Target, a bacterial DUF5069 domain-containing protein: MKANLAKVKQLAKDLRKDYPRSPREKLGGYVIAARSADKCRAFLLDMNGEYNYWPCSLASQWFSFTGITPEQFKEVVATGATDEELSKWIEGASAVKDPDAVLKWNNTMRDMKLSEMSLQAQRYLEEYIPQFVPPPRPVYVWFDVYDLEERRFS

Starting minibinder, 91 residues: MSEKEIIKKILEEVKEASERGEGINVTSLQELDPEKVSVKELIEELEKHFEVKIEKDEFGEAILSLKDKVTGRPLYVPVGDYEEFLELVKQ

Computed backbone of the complex, before any changes:
Amino acid sequence: MKANLAKVKQLAKDLRKDYPRSPREKLGGYVIAARSADKCRAFLLDMNGEYNYWPCSLASQWFSFTGITPEQFKEVVATGATDEELSKWIEGASAVKDPDAVLKWNNTMRDMKLSEMSLQAQRYLEEYIPQFVPPPRPVYVWFDVYDLEERRFS
Amino acid sequence: MSEKEIIKKILEEVKEASERGEGINVTSLQELDPEKVSVKELIEELEKHFEVKIEKDEFGEAILSLKDKVTGRPLYVPVGDYEEFLELVKQ
Repeated sequence: MKANLAKVKQLAKDLRKDYPRSPREKLGGYVIAARSADKCRAFLLDMNGEYNYWPCSLASQWFSFTGITPEQFKEVVATGATDEELSKWIEGASAVKDPDAVLKWNNTMRDMKLSEMSLQAQRYLEEYIPQFVPPPRPVYVWFDVYDLEERRFS
Repeated sequence: MSEKEIIKKILEEVKEASERGEGINVTSLQELDPEKVSVKELIEELEKHFEVKIEKDEFGEAILSLKDKVTGRPLYVPVGDYEEFLELVKQ
């Protein structure tokens, strides 16, 4: 596949000024993947700011589930592939072919509670969440951390 | 349970998780007791079956990148504090 950073630039968000898509937004049928595409496009253009494409705990979930590597996905994104083209590529590359397995996995991720994450992640978030979520608002679900920080619910 | 038996159980769990793509569900790696299992020896044993990388995520976690040498399928498993895990690997 041939790189085309001019096309990537046409599709990318400047994450120094804007937010990647919510982890709830799907690409190729998978939650998190649309966010990873935004971060990958921005990374390729040095426009990712504080958003890291890889390593990333959130992205590791859909990379593990599909068997797609961050290197493979970056290679495809670098061609200037559109979301439609990425969706088709993800469906073909994913080791998971049963749409019910994908649906079930999406719901597992949507339901992922802070208490189900690693203890190190819980320690980090204990200190981090109060910086942008004022008491008494509780945060239970991992995806809400991103959507609250990025002001999708305020 | 002996150290060898613990390592064998961990390897079985990792292989099963790799087939299902369920890195966060590798409980034995996430609850590893370094007083019962040498992390260095565990990593050496994993390296017989996987290409192993240790990377730091946004939470300060070590992510084990485990790419199956036969199937090529990756698995990514958070395994605790990055700096602490690296120290355990050196022992």

The site is a stretch of target helices and loops. Binder Phe59 sits in a hydrophobic pocket formed by target Met117, Ala121, Tyr124, Leu125 and Trp142, while binder Glu55 and Glu58 meet the target's Trp54–Ser57 loop. Binder Tyr76 lies against the target helix carrying Ser60 and Ser64, and binder Gly21 and Arg73 hydrogen-bond to the backbone of target Phe65. All structures and effects on binding here are computed by a structure prediction model, not measured.

The first variant, Ile24Gln/Glu58Leu, is predicted to impair binding, so the starting design remains the baseline. Gln24 keeps the contacts with target Gln61 and Met112. Leu58 leaves target Cys56 and Ser57 for Asn52, and its side chain cannot hydrogen-bond to the Ser57 backbone, a plausible cost.

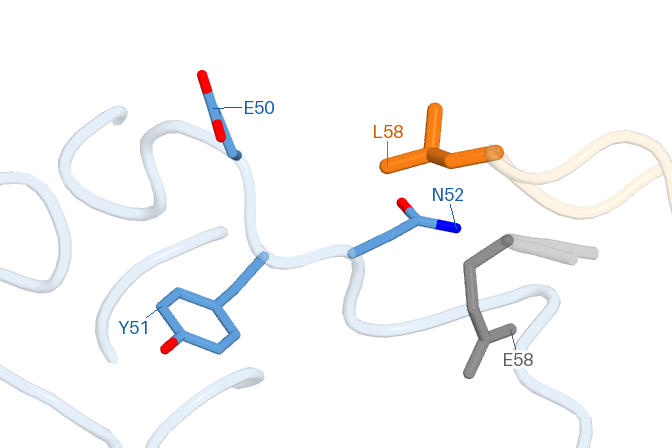
Glu58Leu near target Glu50, Tyr51 and Asn52, with the old binder laid onto the new pose, the old side chain gray, the new one orange and target residues blue. Here and below, any dashes link polar atoms that lie close in one sampled model; the text follows the consensus of the predictions, so the two can differ.

With Glu55Leu/Phe59Met, computed binding goes up. On the binder's first strand, Leu55 trades a hydrogen bond to target Trp54 for nonpolar contact with it and still meets Pro55. Met59 touches less of the pocket than phenylalanine did, although its flexible chain may fit more easily. Either could be responsible, and both enter the baseline.

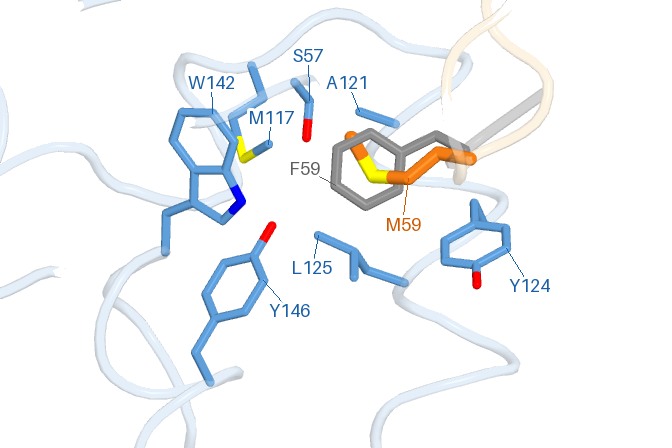
Phe59Met among target Met117, Ala121, Tyr124, Leu125 and Trp142.

Ile24Ser/Arg73Tyr/Tyr82Val sharply reduces predicted binding. The small Ser24 loses target Gln61 and Met112, and Tyr73 rests on target Gly67. The Phe65 backbone loses its hydrogen bonds from binder positions 21 and 73, which probably loosens this edge. Position 82 makes no lasting contact in either form.

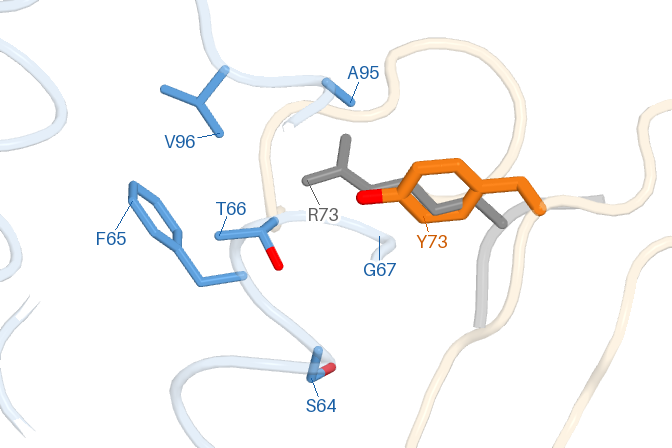
Arg73Tyr beside target Phe65, Thr66 and Gly67.

Asp57Gly/Glu58Asp/Ile63Leu/Val79Ala improves predicted binding and becomes the baseline. The shorter Asp58 nestles against target Cys56 and Ser57, hydrogen-bonding through both side chain and backbone, perhaps helped by a flexible Gly57 next door. Leu63 settles onto target Ser60, while Ala79 only grazes the surface. Binder Gln30 gains target Ser118 and Met59 reaches more of the pocket, so credit cannot be assigned to one substitution.

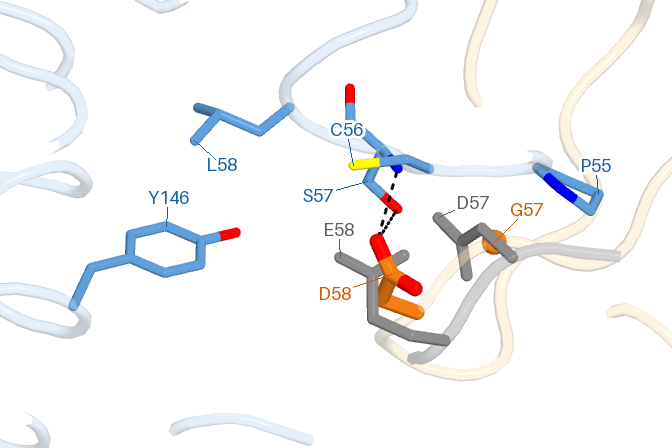
Glu58Asp and Asp57Gly along target Pro55, Cys56 and Ser57.

For Met59Ile/Leu75Asp, computed binding drops steeply. No reliable pose emerges, so contacts cannot explain the result. Isoleucine branches near the backbone and may fit the pocket poorly, and Asp75 puts a charge in place of a hydrophobic strand residue beside binder Tyr76.

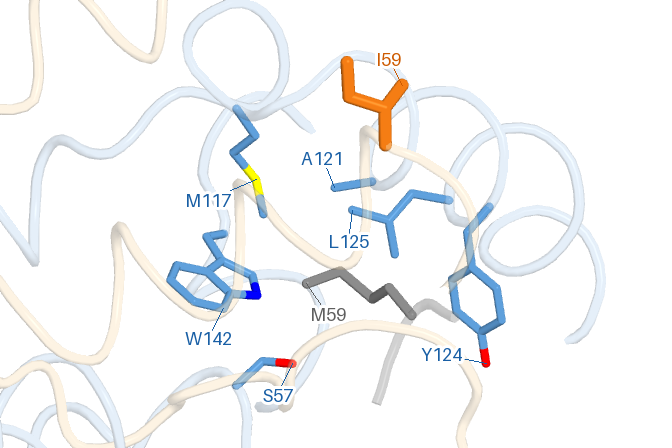
Met59Ile laid onto the earlier design's pose, with target Met117, Tyr124 and Trp142.

Asp58Trp/Glu61Asn/Arg73Val/Ala79Asn is predicted to impair binding severely. Trp58 finds target Tyr124, Tyr128 and Tyr146 but abandons the Ser57 hydrogen bonds, and Val73 cannot bond to target Phe65. Asn61 keeps its bond to Ser57, and Asn79 stays peripheral. The new aromatic contacts apparently do not make up for the losses.

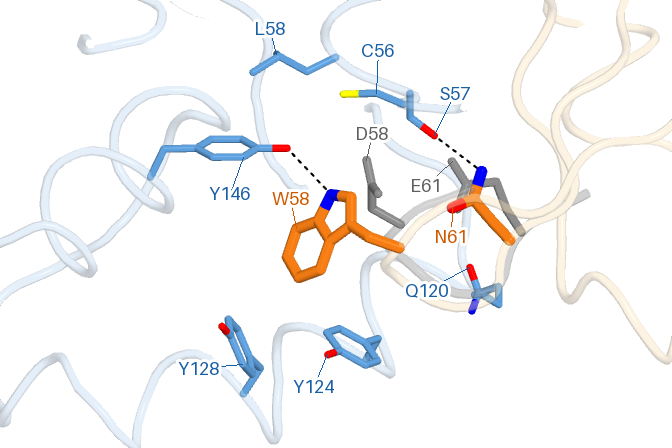
Asp58Trp and Glu61Asn with target Ser57, Gln120, Tyr124, Tyr128 and Tyr146.

Gly23Ala/Ile24Leu/Lys56Glu raises computed binding, and all three substitutions carry forward. Leu24 keeps target Gln61 but loses Met112, while Ala23 and Glu56 only brush the target. Binder Glu22 now lies against target Phe65, and binder Tyr76 against target Pro70, suggesting that the loop around position 23 seats better.

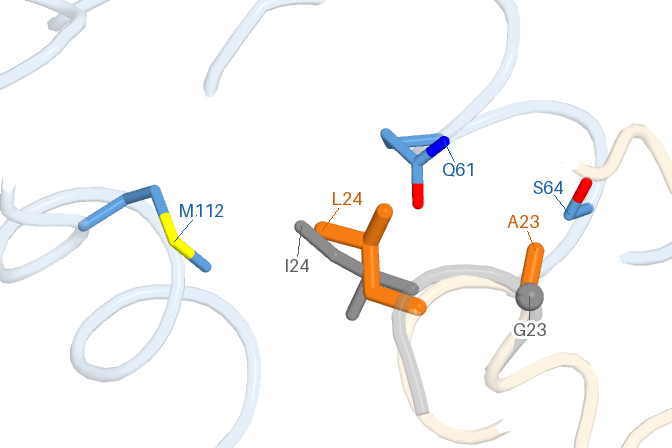
Ile24Leu and Gly23Ala near target Gln61, Ser64 and Met112.

With Ala23Ser/Leu63Ser/Pro74Val/Leu75Met, predicted binding is greatly reduced. Ser23 adds a hydrogen bond to target Gln61, but Ser63 no longer reaches target Ser60, and Val74 holds target Thr69 without Gly67. Met75 stays marginal, and binder Tyr76 loses its packing against target Ser64. Thinner packing along the binder's strands is a likely cause.

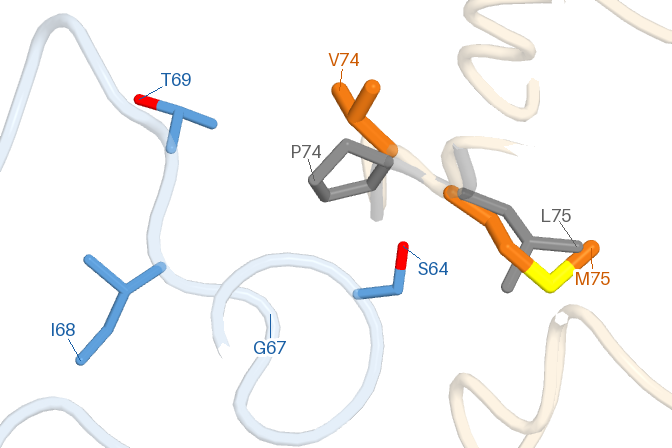
Pro74Val and Leu75Met beside target Ser64, Gly67 and Thr69.

Ala23Gly/Asp58Glu/Met59Phe restores three starting residues, and computed binding goes down. Phe59 adds target Met117, and Glu58 reaches target Tyr146 but leaves Cys56. The recently gained contacts of binder Glu22 and Tyr76 disappear, which may outweigh a fuller pocket.

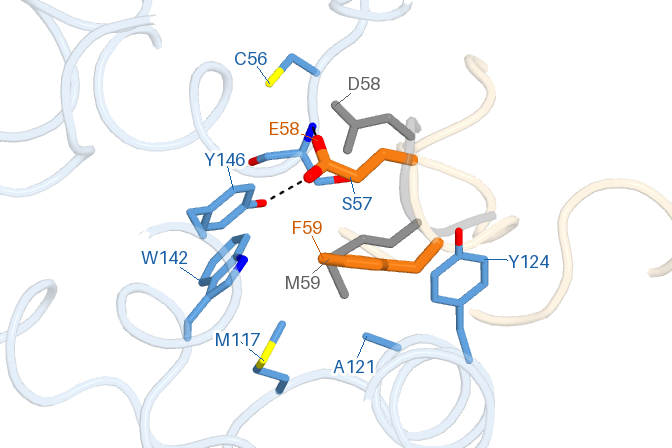
Met59Phe and Asp58Glu with target Cys56, Ser57, Met117 and Tyr146.

Arg20Pro/Gln30Lys/Leu63Tyr/Gly80Ala brings a large fall in predicted binding. Tyr63 adds target Ser57, Lys30 loses target Ser118, and Ala80 changes little. Binder Gly21, Glu22 and Leu24 all lose their hold on the target helix, possibly because proline distorts the binder helix just before them or because the bulky tyrosine shifts the pose.

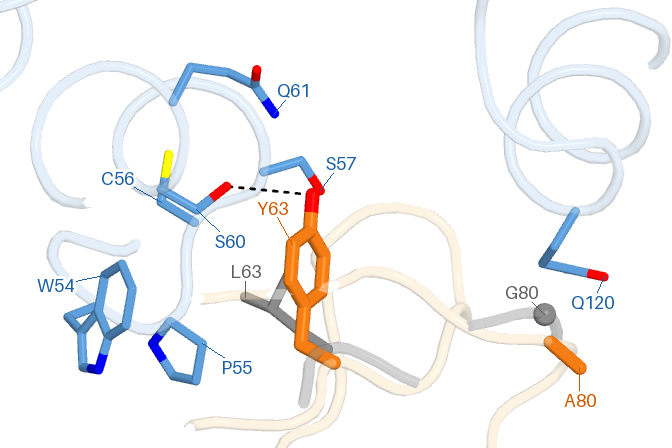
Leu63Tyr and Gly80Ala with target Ser57, Ser60 and Gln120.

Arg20Glu/Asp58Ala/Leu63Phe/Pro78Ala lowers predicted binding. Phe63 spreads across the target's Trp54–Ser57 loop, but Ala58 gives up the aspartate's hydrogen bonds. Positions 20 and 78 have little contact to lose. Binder Gly21, Glu22 and Leu24 disengage again, this time without a new proline, which casts suspicion on an aromatic at 63 or on losing Arg20.

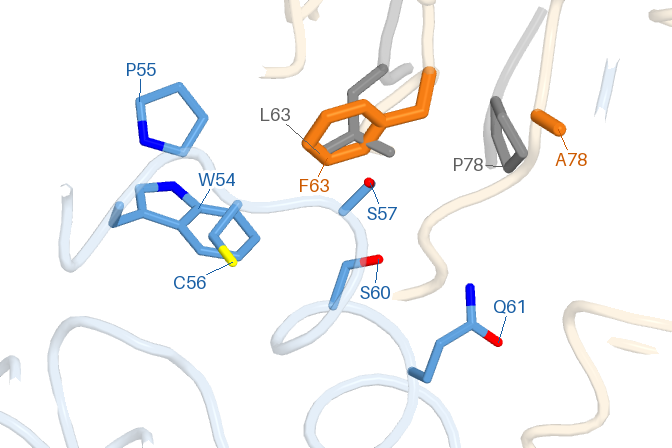
Leu63Phe and Pro78Ala near target Trp54, Pro55, Ser60 and Gln61.

With Glu22Asp/Asp81Thr, computed binding decreases. Asp22 keeps the charge but is one methylene shorter and no longer rests on target Phe65. Thr81 skims target Gln120 just as aspartate did, so lost reach at position 22 is the likelier explanation.

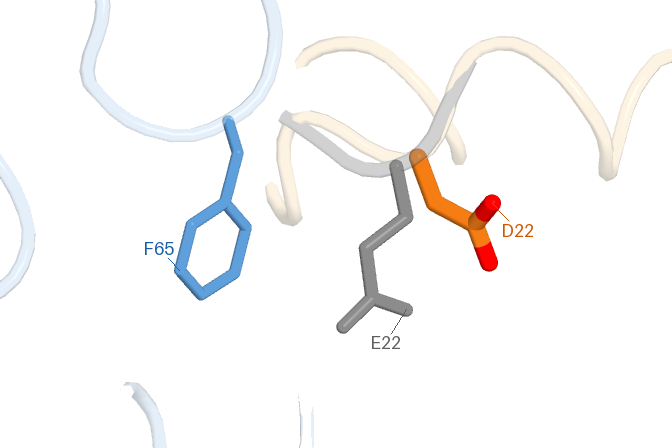
Glu22Asp beside target Phe65.

Glu56Trp/Asp58Gly/Arg73Thr is predicted to weaken binding greatly. Trp56 gains nothing at target Pro55, Gly58 loses its hold on target Cys56 and Ser57, and Thr73 falls short of the Phe65 backbone. A new backbone bond from binder Gly57 to target Ser57 seems a poor replacement for these polar anchors.

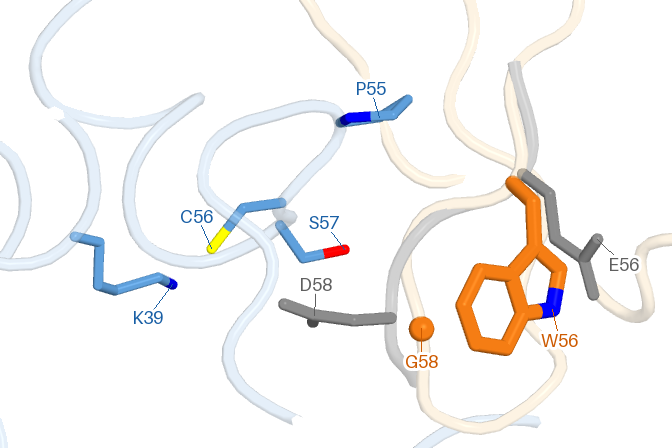
Asp58Gly and Glu56Trp near target Lys39, Pro55, Cys56 and Ser57.

Under Met59Val/Pro74Tyr/Tyr76Asp, predicted binding falls far below the baseline. The binder cannot be placed with confidence, so any explanation is tentative. Valine lacks methionine's reach, and aspartate is ill suited to replace a ring that covered target Trp54, Phe63 and Pro70. The proline that met target Gly67 and Thr69 is also gone.

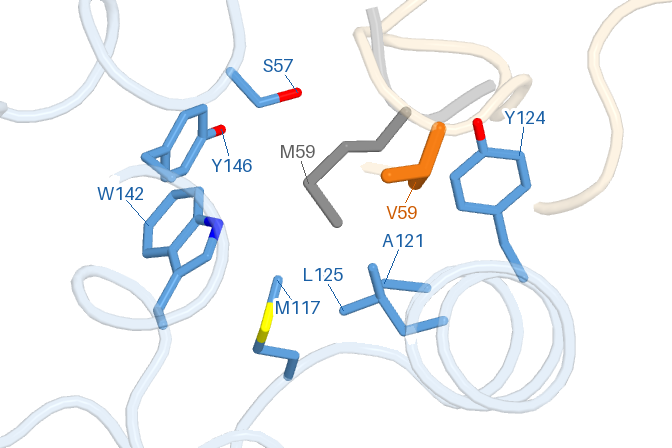
Met59Val with target Ala121, Tyr124, Leu125 and Trp142.

Gly60Glu/Leu63Gln/Asp81Tyr reduces computed binding. Glu60 and Tyr81 both engage target Gln120, and Gln63 replaces packing against target Ser60 with a hydrogen bond. Meanwhile, binder Glu22 loses target Phe65 and binder Asp58 loses target Cys56. The new polar contacts may not repay the cost of shedding water.

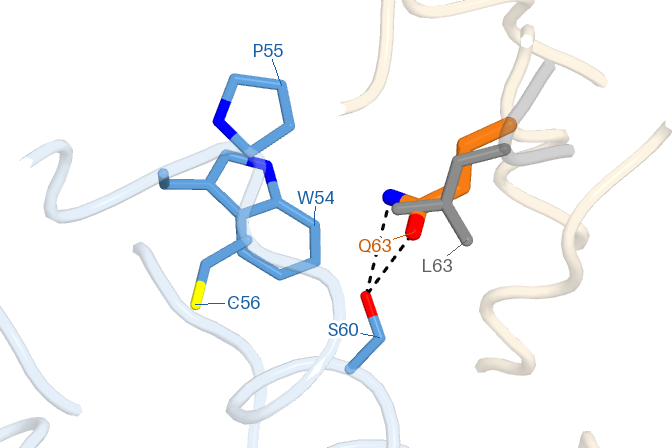
Leu63Gln near target Trp54, Pro55, Cys56 and Ser60.

With Gly21Asn/Leu24Phe, computed binding goes down steeply. Phe24 extends to target Met112 and Trp142. Asn21 touches target Phe65 but lacks glycine's backbone hydrogen bond to it, and binder Glu22 slips off as well. Glycine may permit a loop shape that this variant disfavors.

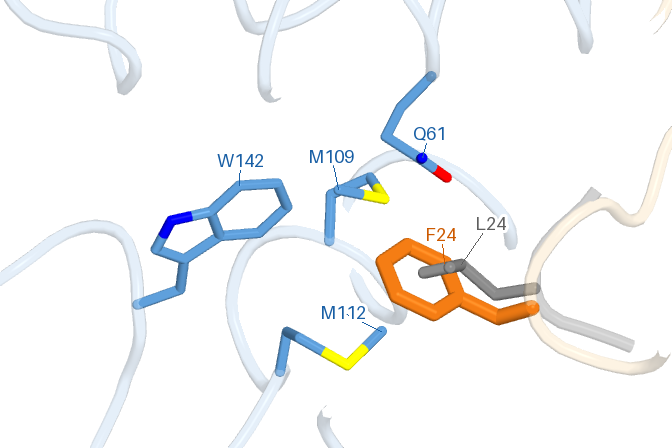
Leu24Phe among target Gln61, Met109, Met112 and Trp142.

Ala23Thr/Leu24Ala/Phe50Tyr/Met59Phe is predicted to impair binding. Thr23 hydrogen-bonds to target Gln61, but Ala24 loses leucine's contact there, and Tyr50 stays off the interface. Phe59 again adds target Met117, while binder Asp58 loses a bond to target Ser57. These mixed changes point to no single cause.

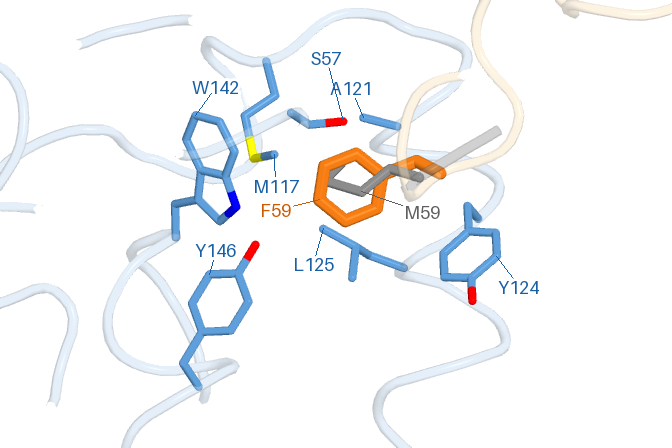
Met59Phe with target Ser57, Met117, Tyr124 and Trp142.

For Glu22Lys/Ala23Leu, predicted binding is reduced. Lys22 only grazes target Phe65, and Leu23 finds no stable partner. Binder Gly21 loses its backbone bond and Leu24 leaves target Gln61, so the loop appears displaced, although binder Arg73 gains contact with target Gly67.

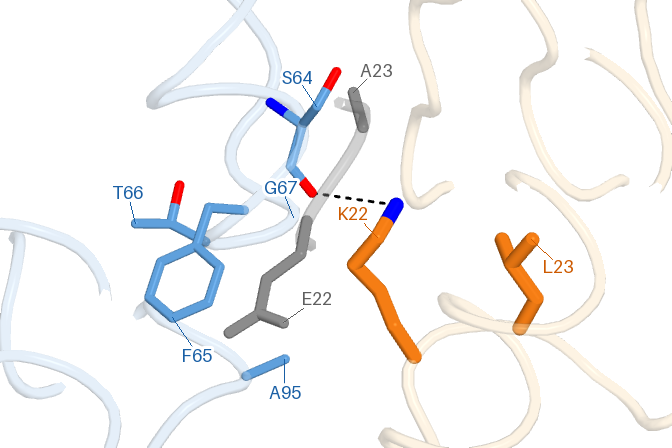
Glu22Lys and Ala23Leu near target Ser64, Phe65 and Ala95, with the old binder laid onto the new pose.

The best design overall carries Gly23Ala/Ile24Leu/Glu55Leu/Lys56Glu/Asp57Gly/Glu58Asp/Phe59Met/Ile63Leu/Val79Ala. Its predicted binding is far better than that of the start, and its interface is modelled with confidence.

Its sequence: MSEKEIIKKILEEVKEASERGEALNVTSLQELDPEKVSVKELIEELEKHFEVKILEGDMGEALLSLKDKVTGRPLYVPAGDYEEFLELVKQ

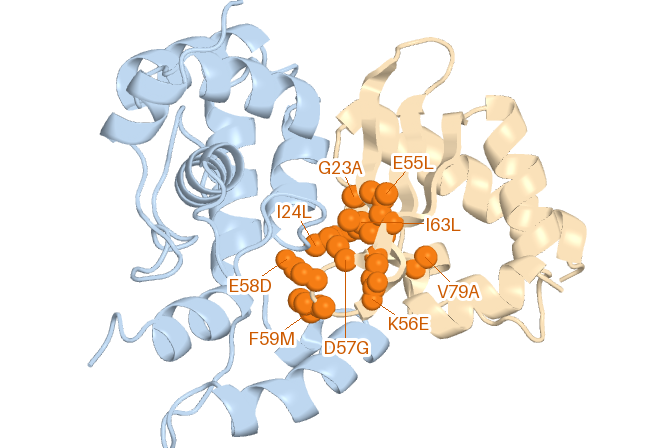
The whole final complex, with the target pale blue, the binder pale orange and side chains that differ from the start as orange spheres.

Because substitutions always come in groups, the preferences at single positions are inferences. At the center, the predictions favor a flexible, unbranched hydrophobic residue, Met59, in the pocket around target Tyr124 and Trp142, next to a short carboxylate, Asp58, that hydrogen-bonds to target Ser57. Along the binder's strands they favor leucines at 55 and 63, with Pro74 and the aromatic Tyr76 retained. Around target Phe65 and Gln61, they favor the long hydrogen-bond donor Arg73 and a binder loop with glycine at 21, glutamate at 22, a small alanine at 23 and a medium aliphatic residue at 24.

The predictions disfavor variants that replace Arg73, remove the carboxylate at 58, put aromatic or polar residues at 63, or pair a beta-branched residue at 59 with aspartate at 75 or 76. They also disfavor bulky side chains that add contacts while the hydrogen bonds to target Ser57 or Phe65 are lost.